# Reading a Binding Site by Asking It Questions

What does a protein surface want from a partner? Our target is a cobalamin-dependent protein from a Chloroflexota bacterium, possibly one domain of a longer chain; proteins of this family bind vitamin B12 or its relatives. Our binder is a minibinder, a small helical protein of 76 residues.

Look at the target's site first. Its helices offer a greasy surface, with L34, M41, L58, M59 and F65 on one side and F104, L108 and I111 on another. Charges sit around it: R51 and R110 are positive, D103 and D118 negative.

Now the binder. Helix 4 supplies most of the contacts, including I64, Y66, M67, L70 and F71. Helix 1 reaches R110 and D103, and helix 3 adds A37 and L40 near the target's L55 and M59.

Every structure here, and every verdict on binding, is a computer prediction that no experiment has checked.

Target sequence: MSELIASMTNLEENEVLTIVRQRVELGDDPMSLLEECRAGMAVVGDLFQKREYFLGELMMCGEIFKQAMAIIEPRLTGKARTTTIGRMVLGTVKGDIHNIGKDFVAGLLRIHGFEVFDLGTDVEPELFAEKAAETGAPIVGMSGLITPSFEWMKETVKAIERRNLRDRVRVIIGGGITIKQVQDYVGADAFTRDAAEGVEICKRFLEEVKR

Starting binder, our first template: SALDEMIEELLENGIIDEDTYEELTSASNSEKVDIFADLLKEYAEELEEGPDPYVEFAFDMLAIAYMEALFDLANQ

Co-folded model of the target and the binder:
């Protein structure tokens, strides 16, 4: 973790601004500085989700971010398009209409740089596989909070296999009752009950599929 | 955009009303940051009156929206 990302995460305003000014003076790439500041704010979002940070910390981070951007922005040559770090398909499986936790996870993934194709709730197995094929997304995430959802998660993995995508797609499952045995039964690559952990697993999957 | 999708979700989940939605969709990125900051303060005050899972969910979604608005402001 870079010194700048760590200082942003720890809300050390003077340290952040000192690092940014020094690196600008040394001729460092302003896009790299921008991406490090964004990464620091994303970690603050994780700490906020975990209730380690609260409203005051979030607002302080926002102010630090604006001040750092004021130093960096004059050095940017034209506006570079924001690129995503990766794509994923996300939905709540067939027979399940719970969307609250899924919507938050989708937002947190987007903050971390994911392009999220959210299919909503009560999603047919084939629709997950179809969207993964259509978008080239290397990750499929499934949410479910009730025991019947596990059967539909398994059917969704089968749908991915039938499209010959299983080798190129990582599958993560989530929901309040998921455990390792459910992961094994469904044939998923990971499970989680924590949104920030889910984001880190998805980042790890992106590195694995690039190999 | 990710922020546009978030604003749609805020409306769909009843976190913002149609008047706030229209205000946000016509706002500059700087104005969006301020609107979300104000909404966050309102929800934080409501949480001081006692825990409520729906209010906590709304608060978390607004925090995401606030951060996304800051990212958009930095990219303009």
């Amino acid at each position: 973790m870079s010194e700048l990302i760590a200082s942003m995460t720890n809300l050390e305003e003077n340290e952040v601004l000192t690092i940014v000014r020094q690196r600008v003076e040394l001729g460092d790439d302003p896009m790299s500085l921008l991406e490090e500041c964004r990464a620091g704010m994303a970690v603050v979002g994780d700490l906020f989700q975990k209730r380690e940070y609260f409203l005051g910390e979030l607002m302080m981070c926002g102010e630090i971010f604006k001040q750092a951007m004021a130093i960096i922005e004059p050095r940017l040559t034209g506006k570079a398009r924001t690129t995503t770090i990766g794509r994923m398909v996300l939905g709540t499986v067939k027979g399940d209409i719970h969307n609250i936790g899924k919507d938050f996870v989708a937002g947190l993934l987007r903050i971390h740089g994911f392009e999220v194709f959210d299919l909503g709730t009560d999603v047919e197995p084939e629709l997950f596989a179809e969207k993964a094929a259509e978008t080239g997304a290397p990750i499929v995430g499934m949410s479910g909070l009730i025991t019947p959802s596990f059967e539909w998660m398994k059917e969704t993995v089968k749908a991915i296999e039938r499209r010959n995508l299983r080798d190129r797609v990582r599958v993560i499952i989530g929901g309040g009752i998921t455990i390792k045995q459910v992961q094994d039964y469904v044939g998923a690559d990971a499970f989680t009950r924590d949104a920030a952990e889910g984001v880190e697993i998805c980042k790890r999957f992106l590195e694995e599929v690039k190999r | 955009s990710a922020l546009d999708e978030m604003i749609e979700e805020l409306l769909e989940n009843g976190i913002i009303d149609e008047d706030t939605y229209e205000e946000l969709t016509s706002a500059s990125n700087s104005e969006k940051v301020d609107i979300f900051a104000d909404l966050l303060k309102e929800y934080a005050e409501e949480l001081e009156e006692g825990p409520d899972p729906y209010v906590e969910f709304a608060f978390d979604m607004l925090a995401i929206a606030y951060m996304e608005a800051l990212f958009d402001l930095a990219n303009q």

Each variant below is compared with the template, the best design so far.

## 1. Positions 41 and 68

We make two edits to the binder: K to W at position 41 in helix 3, and E to I at position 68 in helix 4. In the template, K41 only grazes the target's L55, while E68 rests against I111. Would this pair help or hurt the interaction with the target?

Hurt, and by a large predicted margin. The template stays as it is. W41 now sits firmly against L55, yet I68 has a looser hold on I111 than E68 had. That one weakened contact hardly accounts for so large a drop, and with two edits made together we cannot say which matters more.

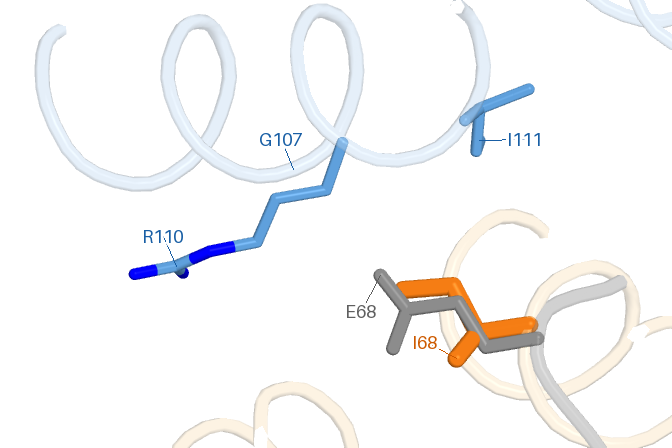
The edit E to I at position 68, old side chain in gray and new one in orange, with target residues G107, R110 and I111 in blue. Each close-up shows one of several predicted models, with close polar atoms joined by dashes; the text goes by what most predictions agree on, which may be fewer bonds.

## 2. Positions 5 and 71

Next come E to S at position 5 in helix 1, and F to Y at position 71 in helix 4. E5 forms a salt bridge with the target's R110. F71 is buried among R38, M41, F65 and I111. Is this variant a weaker or stronger partner for the target?

Weaker, the prediction says, so neither edit is kept. S5 has no lasting contact with the target. Y71 gains a hydrogen bond to E35 and touches R38 and T82, but leaves M41, F65 and I111. Nearby, L40 loses L55 and I64 loses I111. A likely reason is that S carries no charge to offer R110, while Y brings a polar group to a greasy pocket.

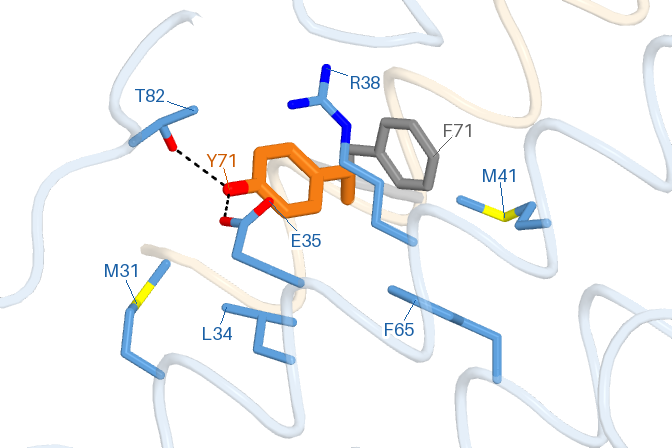
The edit F to Y at position 71, with target residues including R38, M41, F65, E35 and T82.

## 3. Positions 6 and 9

Stay on helix 1: M to Y at position 6, and E to A at position 9. M6 makes only light contact with the target's G107. E9 is in a mixed setting, bridged to R110 but close to D103 and D118, which share its negative charge. Keep or toss, binding-wise?

Either; predicted binding is about the same, and the template is unchanged. Y6 settles against G107, and A9 rests on D103. Perhaps losing the charge at position 9 costs an attraction and removes a repulsion in similar measure.

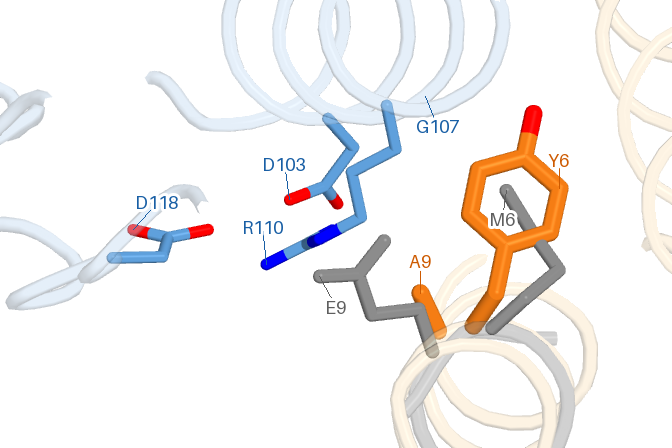
The edits M to Y at position 6 and E to A at position 9, with target residues D103, G107, R110 and D118.

## 4. Positions 5, 13, 64 and 68

Four edits now: E to I at position 5, N to D at position 13, I to V at position 64 and E to D at position 68. E5 bridges to R110, N13 hydrogen-bonds to D103, I64 fills a space between F104, G107, L108 and I111, and E68 leans on I111. I would be grateful to learn whether this variant is expected to keep, gain or lose binding to the target.

Likely to lose binding, and the template stands. I5 still touches R110 but has no salt bridge. D13 meets I100 and puts a negative charge beside D103. V64 no longer reaches L108, and D68 has little hold on I111, though N75 gains a contact with A80. Lost attraction at R110 and new repulsion at D103 probably contribute, but the four edits are not separated.

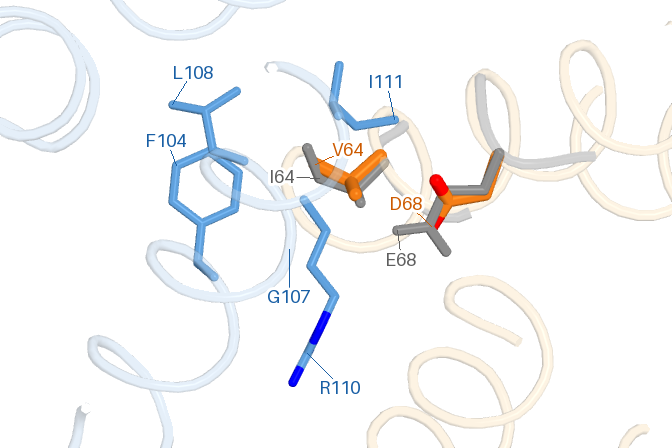
The edits I to V at position 64 and E to D at position 68, with target residues F104, G107, L108, R110 and I111.

## 5. Positions 9 and 74

Here we try E to D at position 9 and A to P at position 74, near the end of helix 4. E9 has its salt bridge with R110 and its uneasy closeness to D103 and D118. A74 touches F65 and M69. Would these edits help or hurt the interaction with the target?

Help, according to the prediction, so D9 and P74 both join the template. P74 meets L34, M69 and A80. The backbone of F71 now hydrogen-bonds to R38, and the side chain of N75 to the backbone of A80. D9 touches D103 without the bridge to R110, and E12 also comes near D103, which looks unfavorable. The new contacts around P74 may outweigh that, though the pair was never split.

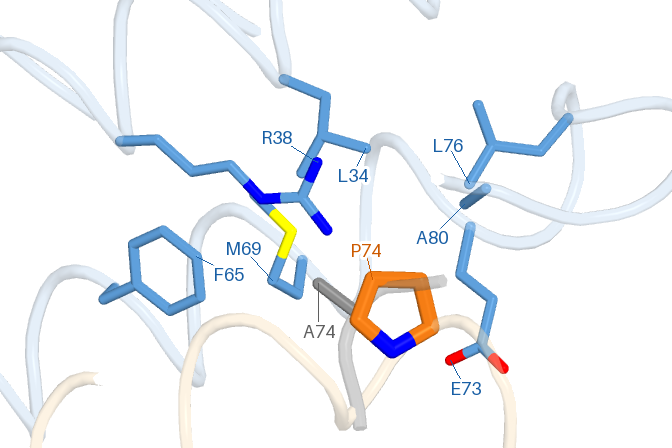
The edit A to P at position 74, with target residues including L34, F65, M69 and A80.

## 6. Positions 66 and 76

Consider Y to E at position 66 in helix 4, with Q to H at position 76 in the tail. Y66 lies against the target's L58, M59 and G62; Q76 has no lasting contact. Is this variant a weaker or stronger partner for the target?

Weaker, it appears, and by a large predicted margin; the template does not move. The prediction cannot settle on a placement for this binder, so there are no new contacts to trust. The plausible reason is that E replaces an aromatic ring with a charge, facing the greasy L58 and M59.

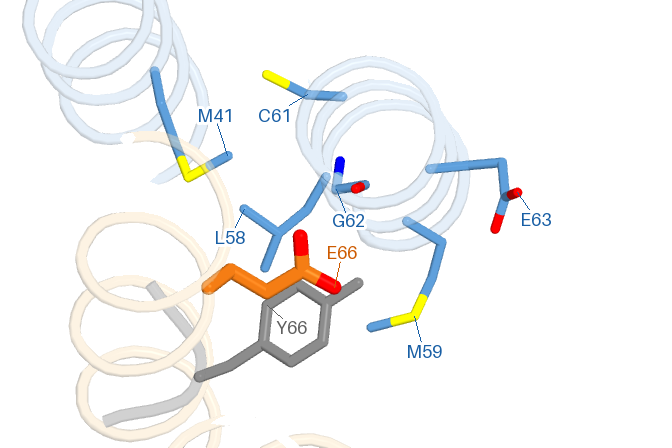
The edit Y to E at position 66, with the variant laid onto the earlier design's pose, and target residues including L58, M59 and G62.

## 7. Positions 64 and 71

Two helix 4 edits: I to A at position 64, and F to Y at position 71. I64 touches F104, G107, L108 and I111. F71 meets R38, M41 and I111, and its backbone hydrogen-bonds to R38. Keep or toss, binding-wise?

Toss; binding is predicted to worsen greatly. A64 reaches only F104, and Y71 keeps its backbone bond, R38 and M41 but loses I111. M61 lets go of F104 and N13 of D103, while D34 gains a salt bridge with K66. The small A probably leaves the space around L108 and I111 poorly filled, with Y71 as a possible second cost.

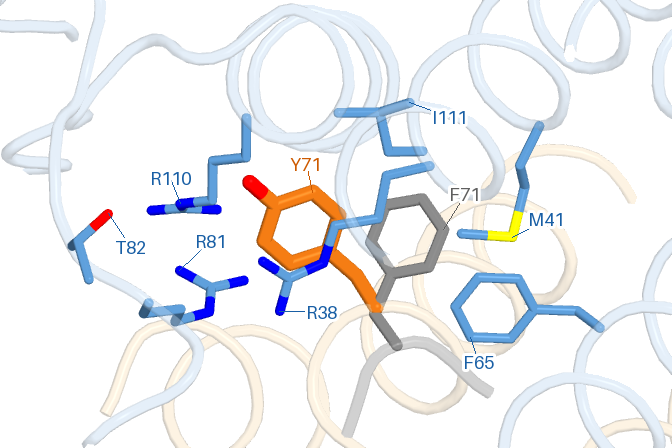
The edit F to Y at position 71, with target residues including R38, M41, F65 and I111.

## 8. Positions 20 and 70

Now T to V at position 20 in helix 2, and L to F at position 70 in helix 4. T20 does not steadily touch the target. L70 is nestled among M41, G62, F65 and K66. I would be grateful to learn whether this variant is expected to keep, gain or lose binding to the target.

Likely to keep it, at about the same level, so the template carries on without these edits. F70 meets the same four residues as L70, and V20 still touches nothing. Around them K41 gains M59, while A37 loses it and Y66 loses G62. Both L and F are greasy, which may be what this spot asks for.

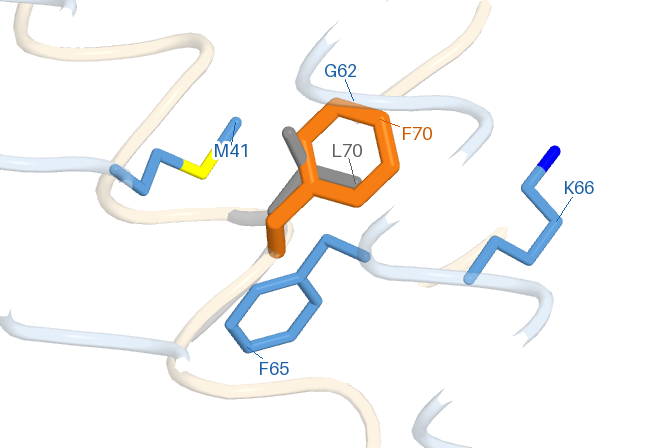
The edit L to F at position 70, with target residues M41, G62, F65 and K66.

## 9. Positions 40 and 64

We change L to Y at position 40 in helix 3 and I to H at position 64 in helix 4. L40 touches the target's L55 and M59, and I64 has its familiar neighbors F104, G107, L108 and I111. Would this help or hurt the interaction with the target?

Hurt, by a large predicted margin; the template is kept. No trustworthy placement of the binder emerges, so its contacts cannot be read. Both edits put a polar group where a greasy one met greasy neighbors, a likely reason for the loss, though not one we can assign to either position.

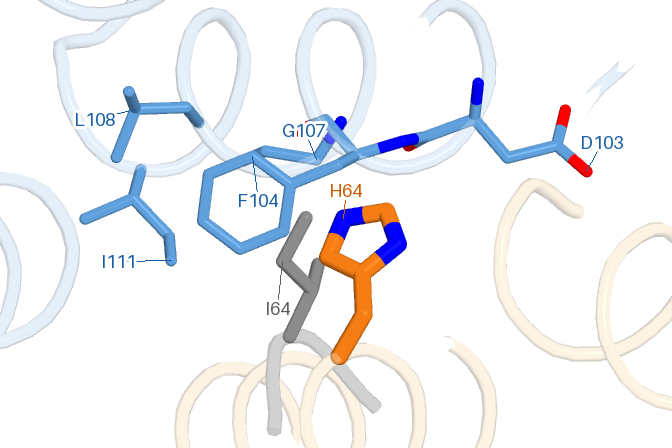
The edit I to H at position 64, with target residues D103, F104, G107, L108 and I111.

## 10. Positions 2, 57, 63 and 67

Four edits again: A to V at position 2, F to L at position 57, A to M at position 63 and M to Y at position 67. A2 touches R110, F57 touches I100, A63 touches F48, and M67 lies among M41, G45, L58 and I111. Is this variant a weaker or stronger partner for the target?

Weaker, by a large predicted margin, and none of the four is kept. That may surprise you. V2 and L57 hold their contacts, M63 adds L58, and the side chain of Y67 hydrogen-bonds to the backbone of M41 and G45. Meanwhile E5 loses its salt bridge with R110. That loss may contribute, but the contacts do not really explain the size of the drop.

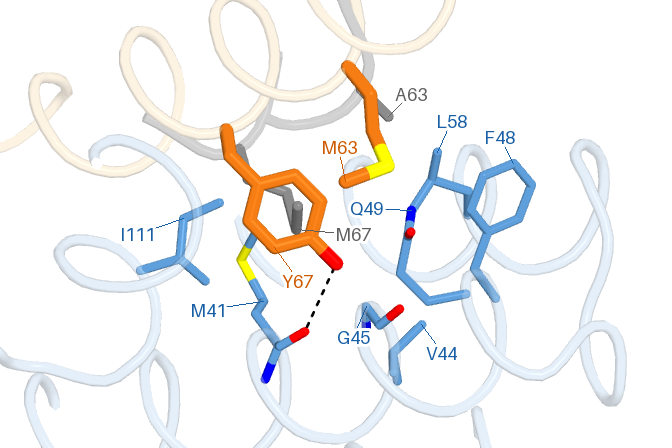
The edits M to Y at position 67 and A to M at position 63, with target residues including M41, G45, F48, L58 and I111.

## 11. Positions 61, 66, 68 and 70

All four edits fall in helix 4: M to T at position 61, Y to L at position 66, E to D at position 68 and L to F at position 70. M61 touches D103 and F104; Y66 touches L58, M59 and G62; E68 touches I111; L70 sits among M41, G62, F65 and K66. Keep or toss, binding-wise?

Toss; binding is predicted to worsen greatly, and the template remains. Again no reliable placement is found. L at position 70 gave way to F earlier at no clear cost, so suspicion falls more on the others. Y66 loses its aromatic ring and M61 much of its greasy bulk, but which edit matters most is unknown.

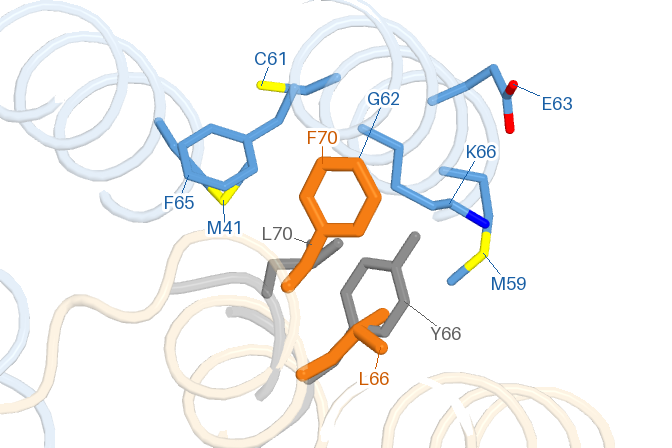
The edits L to F at position 70 and Y to L at position 66, with the variant laid onto the earlier design's pose, and target residues including M41, M59, G62, F65 and K66.

## 12. Positions 60 and 71

Try D to E at position 60 and F to W at position 71. D60 forms a salt bridge with R51 and touches F104. F71 meets R38, M41 and I111, with its backbone bonded to R38. I would be grateful to learn whether this variant is expected to keep, gain or lose binding to the target.

Likely to lose binding, so the template keeps D60 and F71. Yet E60 has the same contacts as D60, and W71 has all of F71's plus G113. The contacts therefore do not explain the loss. W is larger than F, so crowding is possible, but that is only a guess.

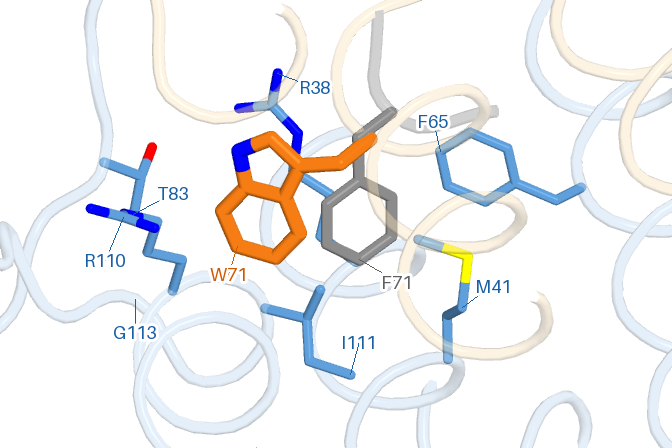
The edit F to W at position 71, with target residues including R38, M41, I111 and G113.

## 13. Positions 68 and 75

Here are E to F at position 68 and N to H at position 75, both in helix 4. E68 rests on I111, and the side chain of N75 hydrogen-bonds to the backbone of A80. Would this help or hurt the interaction with the target?

Hurt, by a large predicted margin; neither edit is kept. F68 touches R110 as well as I111. H75 gives up the hydrogen bond and lies against R81 and T82. Neighbors shift too: Y66 loses G62, and F71 swaps I111 for T82. The bulky F68 may be disturbing them, but the lost hydrogen bond could matter as well.

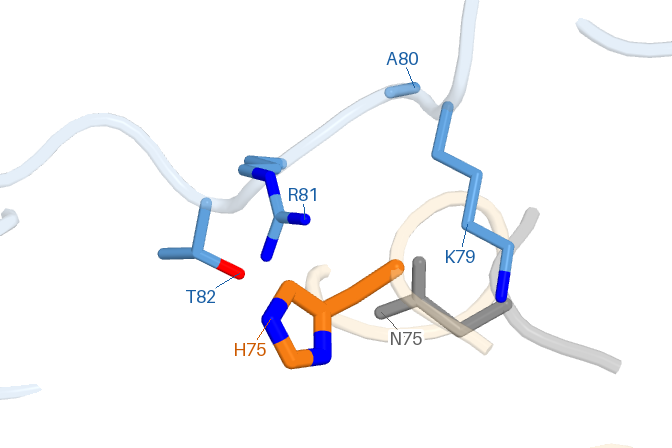
The edit N to H at position 75, with target residues K79, A80, R81 and T82.

## 14. Positions 59 and 67

Two more in helix 4: F to Y at position 59, and M to I at position 67. F59 touches F48 and L55. M67 touches M41, G45, L58 and I111. Is this variant a weaker or stronger partner for the target?

Stronger, it appears from the prediction, and the template takes on Y59 and I67. Look at the contacts, though: Y59 keeps F48 but not L55, and I67 keeps only L58 and I111. Fewer contacts, better predicted binding. I67 is still greasy among greasy neighbors, which suits the spot, but nothing listed explains the gain.

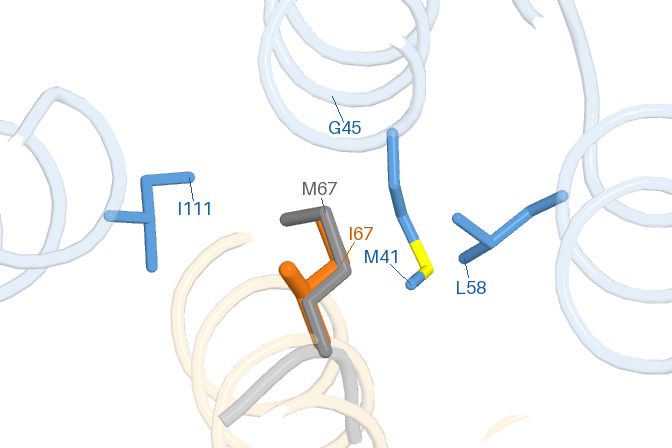
The edit M to I at position 67, with target residues M41, G45, L58 and I111.

## 15. Positions 33 and 64

We take V to I at position 33 in helix 3 and I to L at position 64 in helix 4. V33 only skims K66. I64 still fills the space between F104, G107, L108 and I111. Keep or toss, binding-wise?

Either; predicted binding is about the same, and the template stays put. L64 meets the same four residues, as one might expect of a greasy side chain of equal size, and I33 still skims K66. Elsewhere M6 gains G107 and R110, and D9 forms a salt bridge with R110, while E68 loses I111.

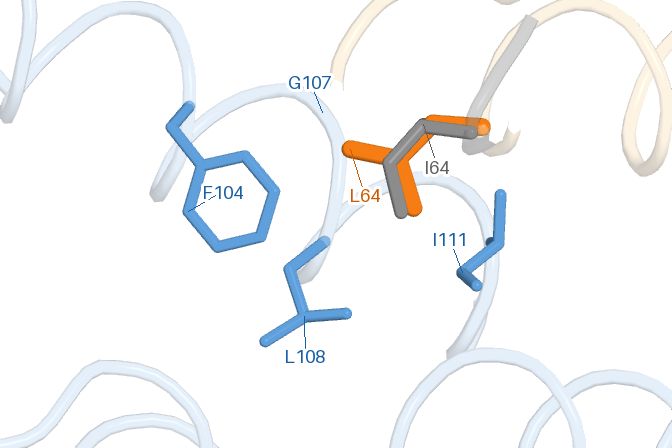
The edit I to L at position 64, with target residues F104, G107, L108 and I111.

## 16. Positions 5, 52, 64 and 68

Four edits: E to D at position 5, D to S at position 52 in a loop, I to L at position 64 and E to Q at position 68. E5 has its salt bridge with R110, D52 has no steady contact, I64 sits among F104, G107, L108 and I111, and E68 rests on I111. I would be grateful to learn whether this variant is expected to keep, gain or lose binding to the target.

Likely to gain binding, so all four edits enter the template. D5 keeps the salt bridge, L64 keeps its four neighbors, and Q68 lightly brushes R110 and I111. M6 again reaches G107 and R110, and D9 again bridges to R110, while P74 loses M69 and A80. Keeping a negative charge at position 5 fits R110 well, but the gain belongs to the set as a whole.

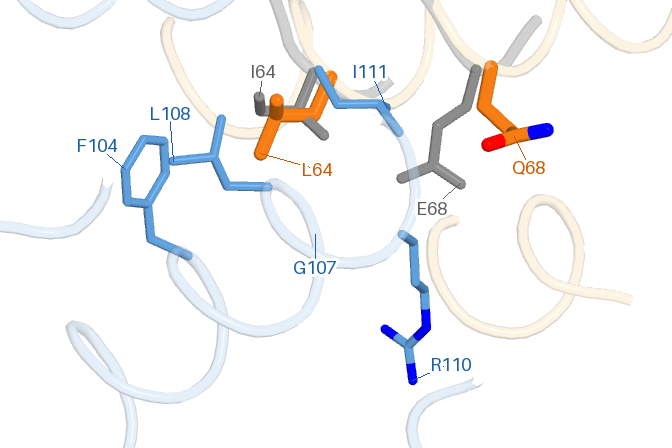
The edits I to L at position 64 and E to Q at position 68, with target residues F104, G107, L108, R110 and I111.

## What this target wants from a binder

The last template is the best design overall, and its predicted binding is far better than that of the start. It carries D5, D9, S52, Y59, L64, I67, Q68 and P74.

Final binder: SALDDMIEDLLENGIIDEDTYEELTSASNSEKVDIFADLLKEYAEELEEGPSPYVEFAYDMLALAYIQALFDLPNQ

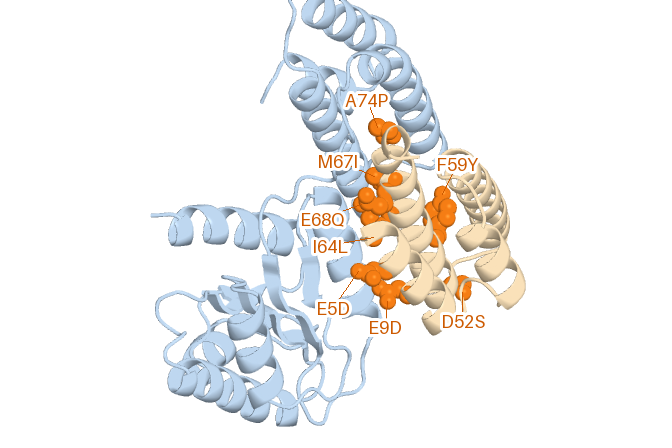
The whole final complex, with the target in pale blue, the binder in pale orange and the side chains that differ from the start as orange spheres.

So what do the predictions favor? Above all, a greasy helix 4. Position 64 wants I or L against F104, L108 and I111; the sets with V, A or H there all did worse. Position 71 favors F, since Y and W appeared only in losing variants. Position 66 favors Y, position 67 accepts I, and position 70 takes L or F. In helix 3, L40 is worth keeping beside L55.

Around that core, match the charges. An acid at position 5 suits R110, and D60 suits R51. Position 9 is less strict: D is in the best design, but A cost nothing clear. N13 and N75 are best left as hydrogen-bonding partners of D103 and the backbone of A80, and P74 came in with a gain.

What should you avoid? Charged or polar groups facing the greasy patches, extra negative charge beside D103, and I, D or F at position 68, where Q came in with a gain. Most of these edits traveled in company, so treat each lesson as a good first guess. And remember variants 10 and 14: more contacts do not guarantee better predicted binding, nor do fewer rule it out.